Substitutions in a minibinder against a YheE family protein

The target, a YheE family protein from Bacillales, has this sequence: MISHFQWRERKNNWLNKEWYISFYFRGVHYKAIYYKDGSIQWQTQKPPSDAQEVITEQIHDLVLYHIFEDHTPPL

The starting binder, a minibinder of 92 residues, has this sequence: SKETAAKIAKFLRDSRFLENRHEILMQKFRARAKTKAAQLRAALARLGVSPGLSRRIVALFERIWPNWMRRRKNKFRQDMREDRAEFLRAIQ

Modelled complex:
């Protein structure tokens, strides 16, 4: 499970919006650039190969989740 | 121009990706709501809450999820409209 997910827009990229993202996974800190087309450019090491699909799915959800003001689902 | 056409094509592809991911997220939330409602019902039974009160509590929970999901869908649609407007201004 991803924890401490953070994001911010990259400067001066209105046409191809991009986000800096960071998070912890199993105690390891990861940093990446998330592109609007869903591609991810890792700035640190990649997550373990057996977890990459799950982490990528979670990143997509977290990015869309944080775009909206009401972030906390009921319960 | 060819550059402008390429920018429009990219914008449409990116927008379609986000729309698809948003639908997947909403489907996951619908499934989570069913699981959470079942868990809530079981917990209330374990706590000895009467069947009538349990039904009322679960019913309130089940009304909250559709409202929350509707708000997120509306927010997403608004964000996509604003993104489109920003894009159109940028390529003028």
């Amino acid at each position: 499970m991803i924890s401490h997910f953070q994001w911010r827009e990259r400067k001066n990229n209105w046409l191809n919006k991009e986000w800096y993202i960071s998070f912890y996974f199993r105690g390891v800190h990861y940093k990446a650039i998330y592109y609007k087309d869903g591609s991810i450019q890792w700035q640190t090491q990649k997550p373990p190969s057996d977890a990459q699909e799950v982490i990528t799915e979670q990143i997509h959800d977290l990015v869309l989740y944080h775009i909206f003001e009401d972030h906390t689902p009921p319960l | 121009s060819k550059e402008t056409a390429a920018k429009i094509a990219k914008f449409l592809r990116d927008s379609r990706f986000l729309e698809n991911r948003h639908e997947i997220l909403m489907q996951k939330f619908r499934a989570r709501a069913k699981t959470k409602a079942a868990q809530l019902r079981a917990a209330l039974a374990r706590l000895g809450v009467s069947p009538g009160l349990s039904r009322r509590i679960v019913a309130l929970f089940e009304r909250i999820w559709p409202n929350w999901m509707r708000r997120r869908k509306n927010k997403f649609r608004q964000d996509m409209r604003e993104d489109r407007a920003e894009f159109l201004r940028a390529i003028q």

The binder's two helices face a site built partly from a helical stretch of the target, which mixes acidic E57, D61 and E69 with H60, L64, Y65 and F68. Nearby strands and loops contribute W14, K17, W19, K36 and D37. All structures and effects described here are model predictions, untested by experiment. Each variant is compared with the parent, the best design so far, and every substitution is in the binder.

What does R72K do in the second helix? The variant is predicted to bind worse. R72 lies against target Y65 and hydrogen bonds to the backbone of target L64 and Y65, whereas the lysine variant cannot be placed reliably. Lysine keeps the charge, so the loss may reflect arginine's flat guanidinium group, which can donate hydrogen bonds in several directions.

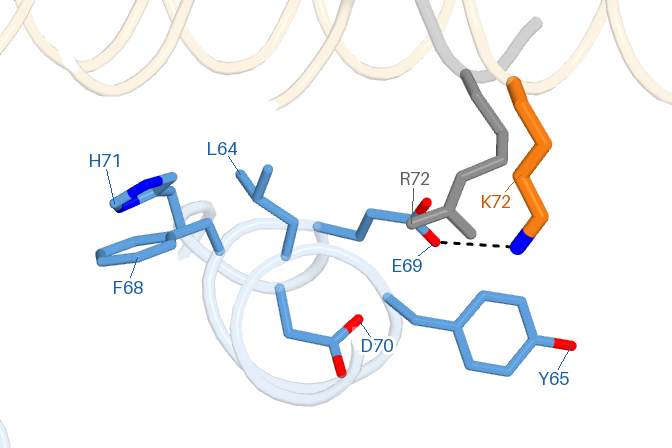
R72K near target L64, Y65 and E69, with the old side chain in gray, the new one in orange and target residues in blue. These views use one predicted model apiece and draw its polar contacts as dashes; the discussion ignores those that don't recur across predictions.

How does K28E, in the first helix, compare with the parent? Computed binding goes down sharply. K28 forms salt bridges with target E57 and D61. The variant's position on the target is uncertain, but a glutamate here would probably replace attraction to those acids with repulsion.

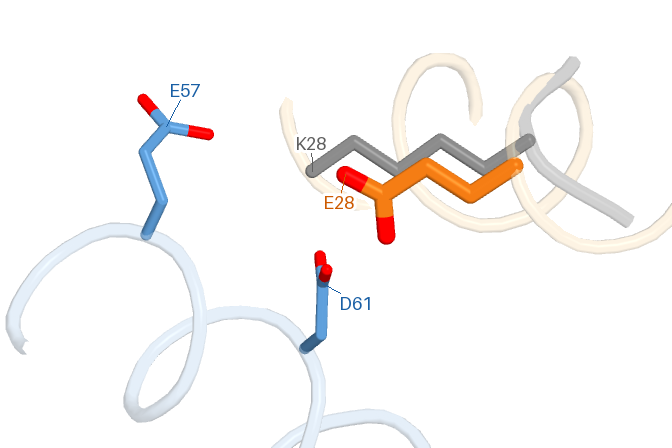
K28E near target E57 and D61, with the variant laid onto the parent's pose.

What follows from F76I in the second helix? It underperforms in silico. F76 rests against target F68, and the variant yields no dependable model of the complex. Isoleucine is also hydrophobic, but it may lack the reach and flat face that let one aromatic ring fit against another.

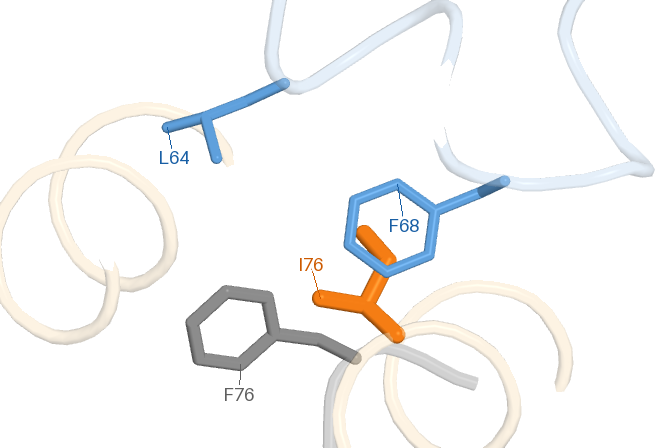
F76I near target L64 and F68, with the variant laid onto the parent's pose.

And F76V at the same position? It is far inferior by the score, again without a trustworthy pose. Valine is shorter still and would presumably leave more of target F68 uncovered. Like isoleucine, it also branches close to the backbone, which suits helices poorly.

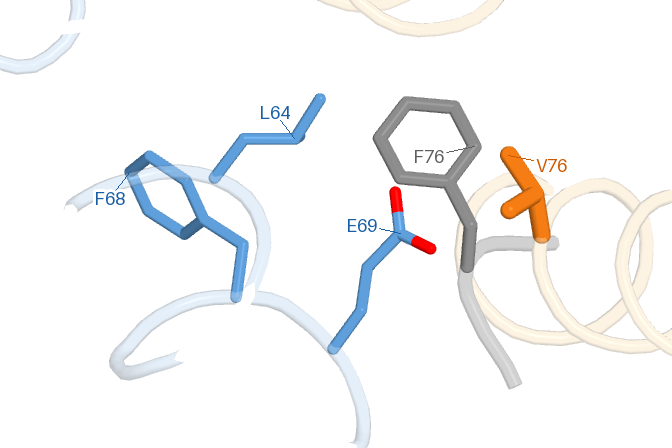
F76V with target L64, F68 and E69.

What happens when F61Y and E62R enter the second helix together? The pair is predicted to be harmful. Binder F61 touches L75 at the target's C-terminus, while E62 has no consistent partner on the target. One substitution adds a hydroxyl to a nonpolar contact and the other reverses a charge. With the binding arrangement unresolved, neither can be singled out.

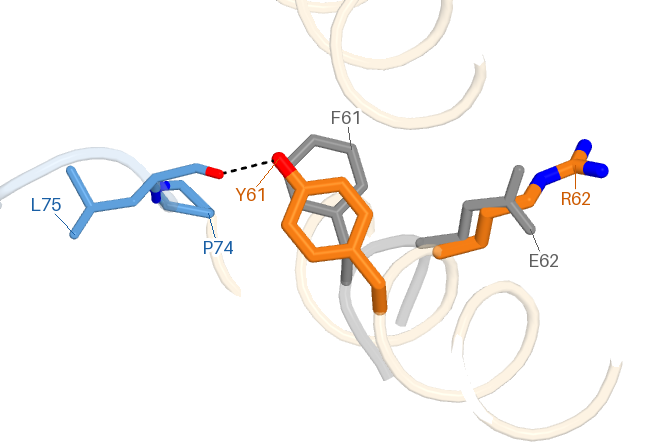
F61Y and E62R with target P74 and L75.

Does D14E in the first helix make a difference? Computed binding stays about level, and the parent is kept. Either acid sits against target K36 and D37. Elsewhere, binder L18 reaches target F68 and binder E86 reaches target W14, while binder R72 loses its hydrogen bond to the backbone of target L64. The position seems to accommodate a slightly longer acid.

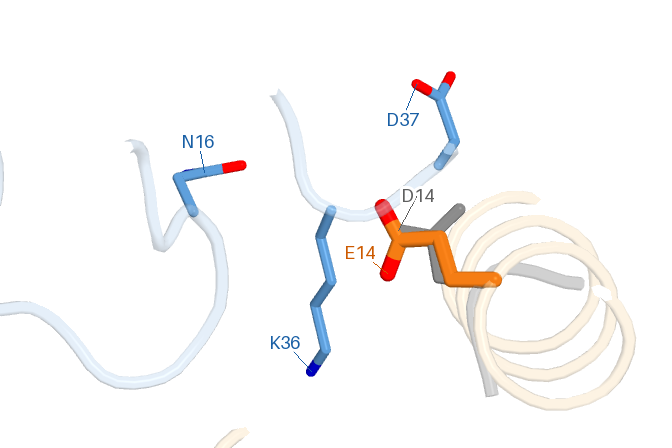
D14E with target N16, K36 and D37.

What comes of combining K7Q in the first helix with D79E in the second? This variant is predicted to bind better and becomes the parent. K7 leans on target L15, which Q7 only grazes. D79 scarcely reaches target F68, but the longer E79 settles against it.

Binder L18 also meets target F68, and target E69 gains a hydrogen bond from binder H22 and a salt bridge from binder R72, which gives up its bonds to the target backbone. This firmer hold around the end of the target helix could explain the gain, though the two substitutions' shares are unknown.

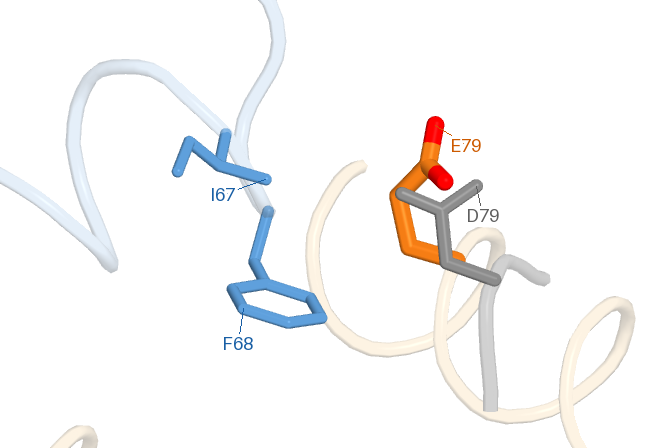
D79E with target I67 and F68.

How do R21L in the first helix and I91K at the end of the second fare? Together they are predicted to bind much worse, and no reliable pose emerges. R21 forms salt bridges with target E57 and D61 and lies along target H60, whereas I91 has no steady contact with the target. Leucine cannot pair with acids, making R21L the likelier cause, although it is not tried alone.

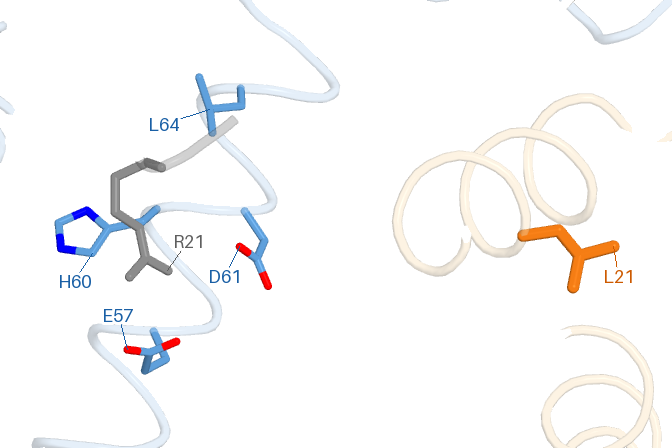
R21L near target E57, H60, D61 and L64, with the variant laid onto the parent's pose.

What is the effect of K10E in the first helix? It is predicted to be very harmful. K10 only brushes target N16, and the variant's placement is uncertain, so the contacts do not explain the result. One possibility is that an extra negative charge is unwelcome near an acid-rich site.

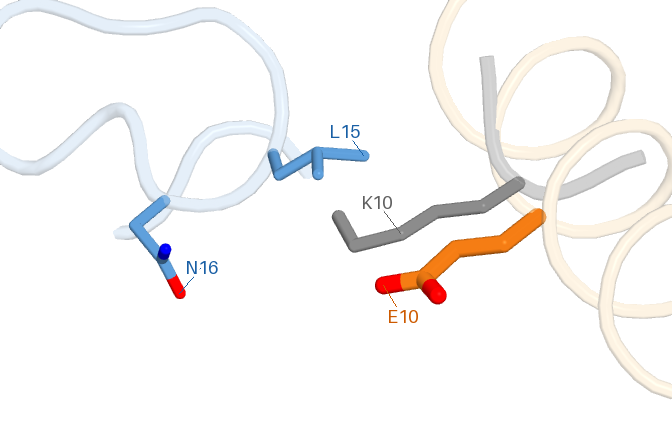
K10E with target L15 and N16.

What does E79W do in the second helix? It outperforms the parent in silico and is carried forward. Where glutamate touches target F68, tryptophan spreads across target K17, W19 and I67. Its broad indole ring probably buries more nonpolar surface, bridging the target's strand and helix. Binder F29 and W68 also gain contact with target Y65, and binder R72 recovers its hydrogen bond to that residue's backbone.

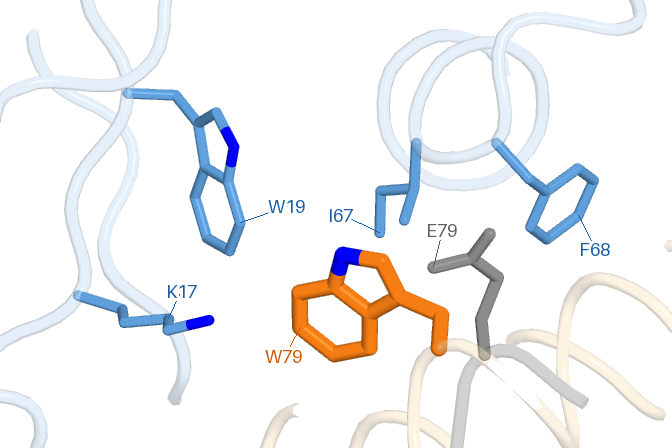
E79W with target K17, W19, I67 and F68.

How does the binder respond to F17L in the first helix plus F87W in the second? Computed binding falls steeply. Binder F17 lies over target D37 and G38, and binder F87 touches target L15. Shrinking one side chain could leave a gap and enlarging the other could cause crowding, but this variant has no dependable pose and cannot separate the effects.

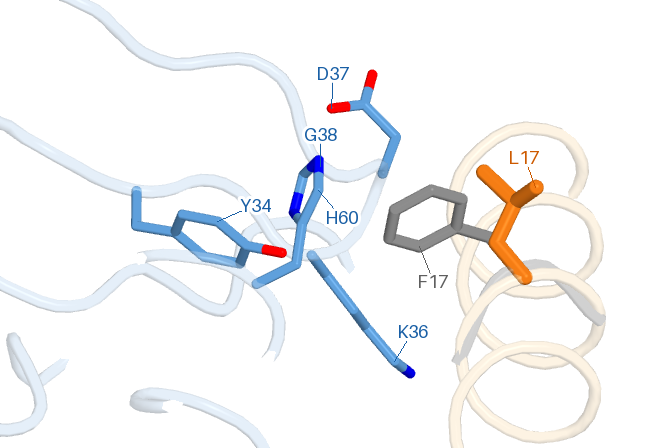
F17L near target Y34, K36, D37, G38 and H60, with the variant laid onto the parent's pose.

What about E86W, late in the second helix? It is inferior by the score. E86 touches target W14 and forms a salt bridge with target K17, while the tryptophan merely skims K17. In this parent, the ring appears to find little to replace the lost charge pair.

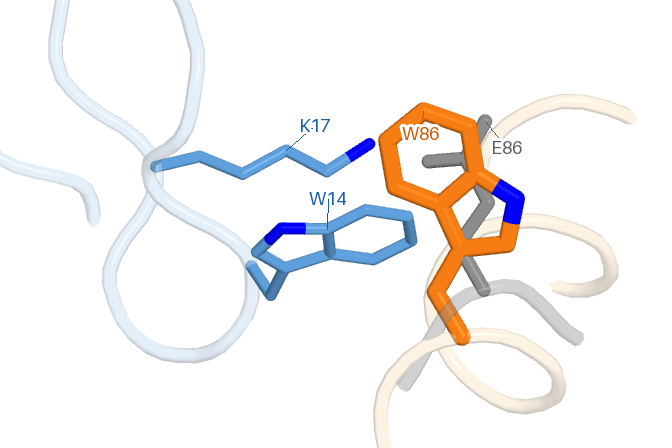
E86W with target W14 and K17.

What does A90G change, a helical turn further on? It is predicted to be helpful, and the variant becomes the parent. Both alanine and glycine make only glancing contact with target W14. The difference lies in the neighbors: binder F87 and I91 now meet W14, and binder E86 hydrogen bonds to its backbone. Glycine usually destabilizes a helix, but here removing a methyl group may let the helix end fit more closely around the target's ring.

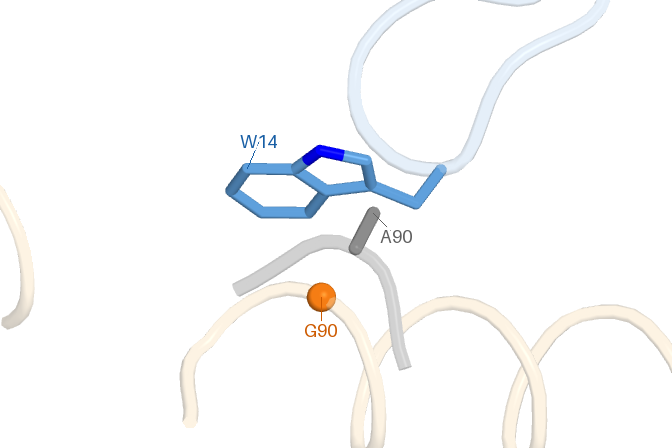
A90G with target W14.

How does E86W fare once G90 is present? It is now predicted to be about neutral, and the parent stays. The salt bridge to target K17 and the hydrogen bond to target W14 are lost, but the tryptophan lies against target N12, N13, W14 and K17. That broader contact plausibly offsets the loss. Since only A90G distinguishes the two parents, the predicted cost of E86W depends on its neighbor.

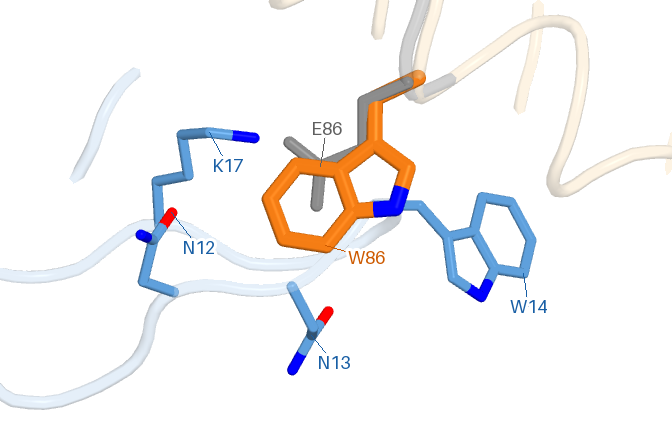
E86W with target N12, N13, W14 and K17.

What results from D14Y in the first helix with E82L in the second? The variant underperforms in silico. Tyrosine keeps the aspartate's contacts with target K36 and D37 and removes a negative charge near D37. Leucine loses E82's hydrogen bond to target H71 and finds no lasting partner. Binder H22 gains contact with target L64 and E69, but binder F29 leaves target Y65. Either substitution could be responsible.

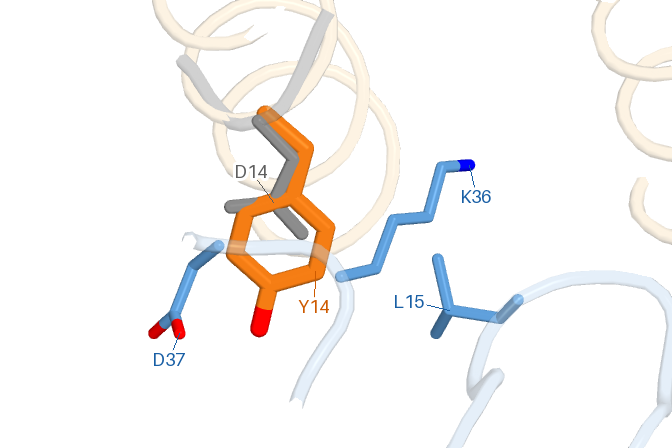
D14Y with target L15, K36 and D37.

What does D14F do by itself? It is predicted to bind far worse. Phenylalanine still touches target K36 and D37, but binder H22, R72 and K75 all lose their interactions with target E69, while binder I64 and W68 pick up the target's tail. A bulky ring may shift the whole binder. Together with D14E and the D14Y pair, this suggests that an acid suits the position, perhaps because target K36 is close, despite the like charge of D37.

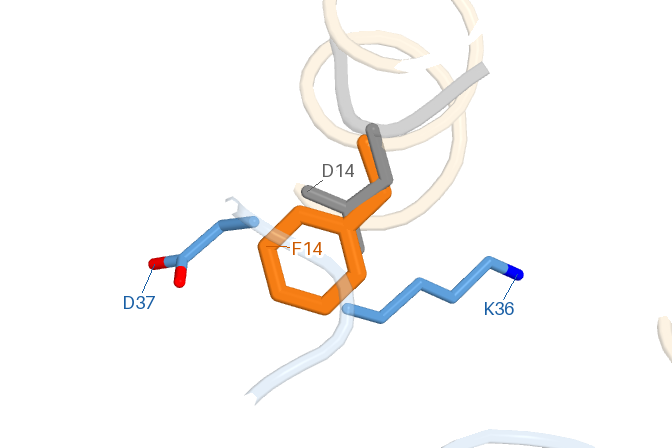
D14F with target K36 and D37.

And F17L without F87W? Computed binding drops by a large margin. Phenylalanine covers target D37, G38 and H60, while leucine reaches only D37. Binder R21 trades its salt bridges with target E57 and D61 for hydrogen bonds to target Y34 and the K36 backbone, and binder H22 lets go of target E69. The ring probably helps seat the first helix, and its loss could suffice to explain the earlier pair.

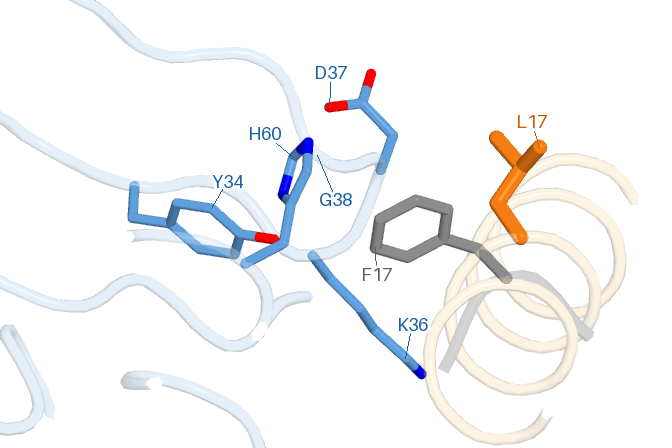
F17L with target Y34, K36, D37, G38 and H60.

How does F76W compare with the parent? It is predicted to bind worse. Both rings contact target L64 and F68, but with tryptophan, binder H22 loses target E69, and binder W68 and R72 lose a contact and a backbone hydrogen bond at target Y65. New contacts form at the target's tail instead. With isoleucine and valine also inferior by the score, this position seems to favor phenylalanine's particular size and shape.

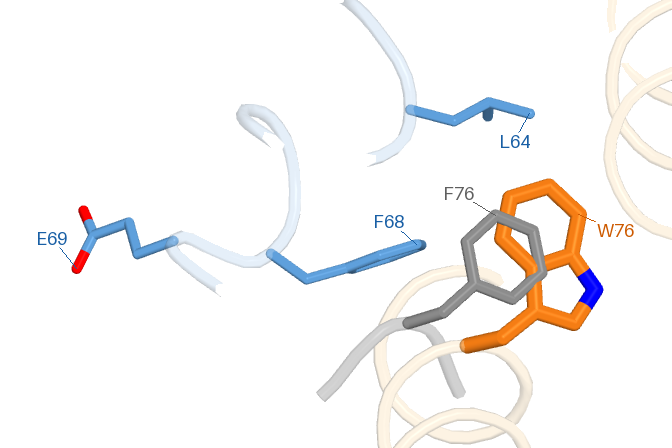
F76W with target L64, F68 and E69.

What happens with L25M in the first helix and E86D in the second? The combination is far inferior by the score. L25 touches target D61 and L64, whereas methionine moves toward L64 and Y65. The shorter D86 keeps the salt bridge to target K17 but loses both the contact and the hydrogen bond with target W14. Binder L18 and H22 also lose target F68 and E69, although binder R72 and K75 gain F68. Both substitutions alter the fit, so the cause remains unassigned.

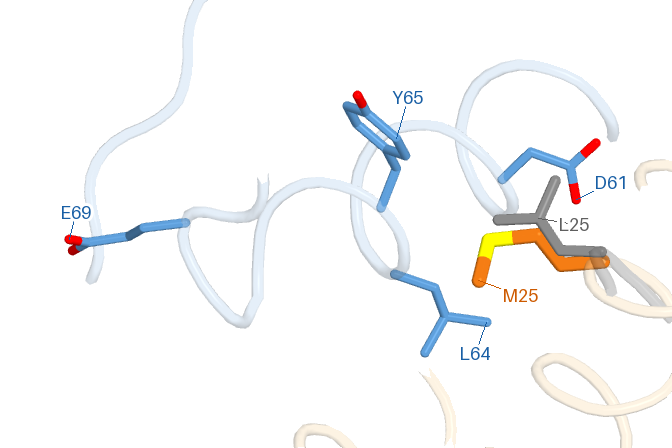
L25M with target D61, L64, Y65 and E69.

The best design overall carries K7Q, D79W (by way of D79E) and A90G. It is predicted to bind far better than the starting binder, and its interface is modeled with confidence.

Its sequence is: SKETAAQIAKFLRDSRFLENRHEILMQKFRARAKTKAAQLRAALARLGVSPGLSRRIVALFERIWPNWMRRRKNKFRQWMREDRAEFLRGIQ

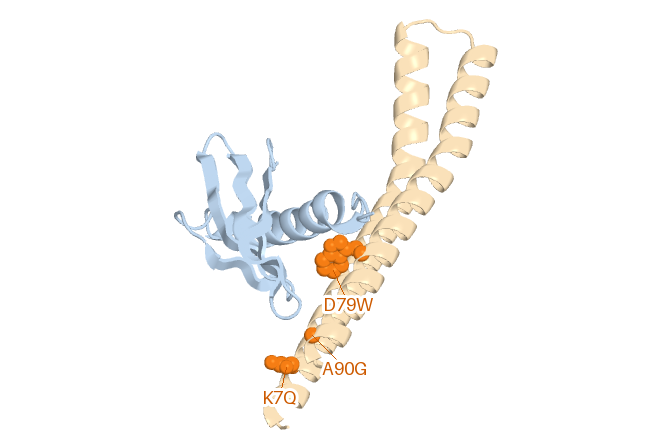
The final complex, with the target in pale blue, the binder in pale orange and side chains that differ from the start as orange spheres.

For this target, the predictions favor positive side chains facing its acids: binder R21 and K28 at the E57 and D61 patch, and R72 beside Y65 and E69, with H22 also bonding to E69. They favor phenylalanine at binder position 17, over target D37, G38 and H60, and at 76, against target L64 and F68. Tryptophan suits position 79, where it spans target K17, W19 and F68 in the final model.

Near target K17 and K36, the favored design keeps acids at binder positions 14, 83 and 86, though tryptophan is tolerated at 86 alongside G90. That glycine appears to help binder E86, F87 and I91 gather around target W14. The predictions argue against reversing the charge at binder position 10 or 28, using lysine at 72, placing an aromatic ring at 14, shrinking F17, or making F76 either smaller or larger.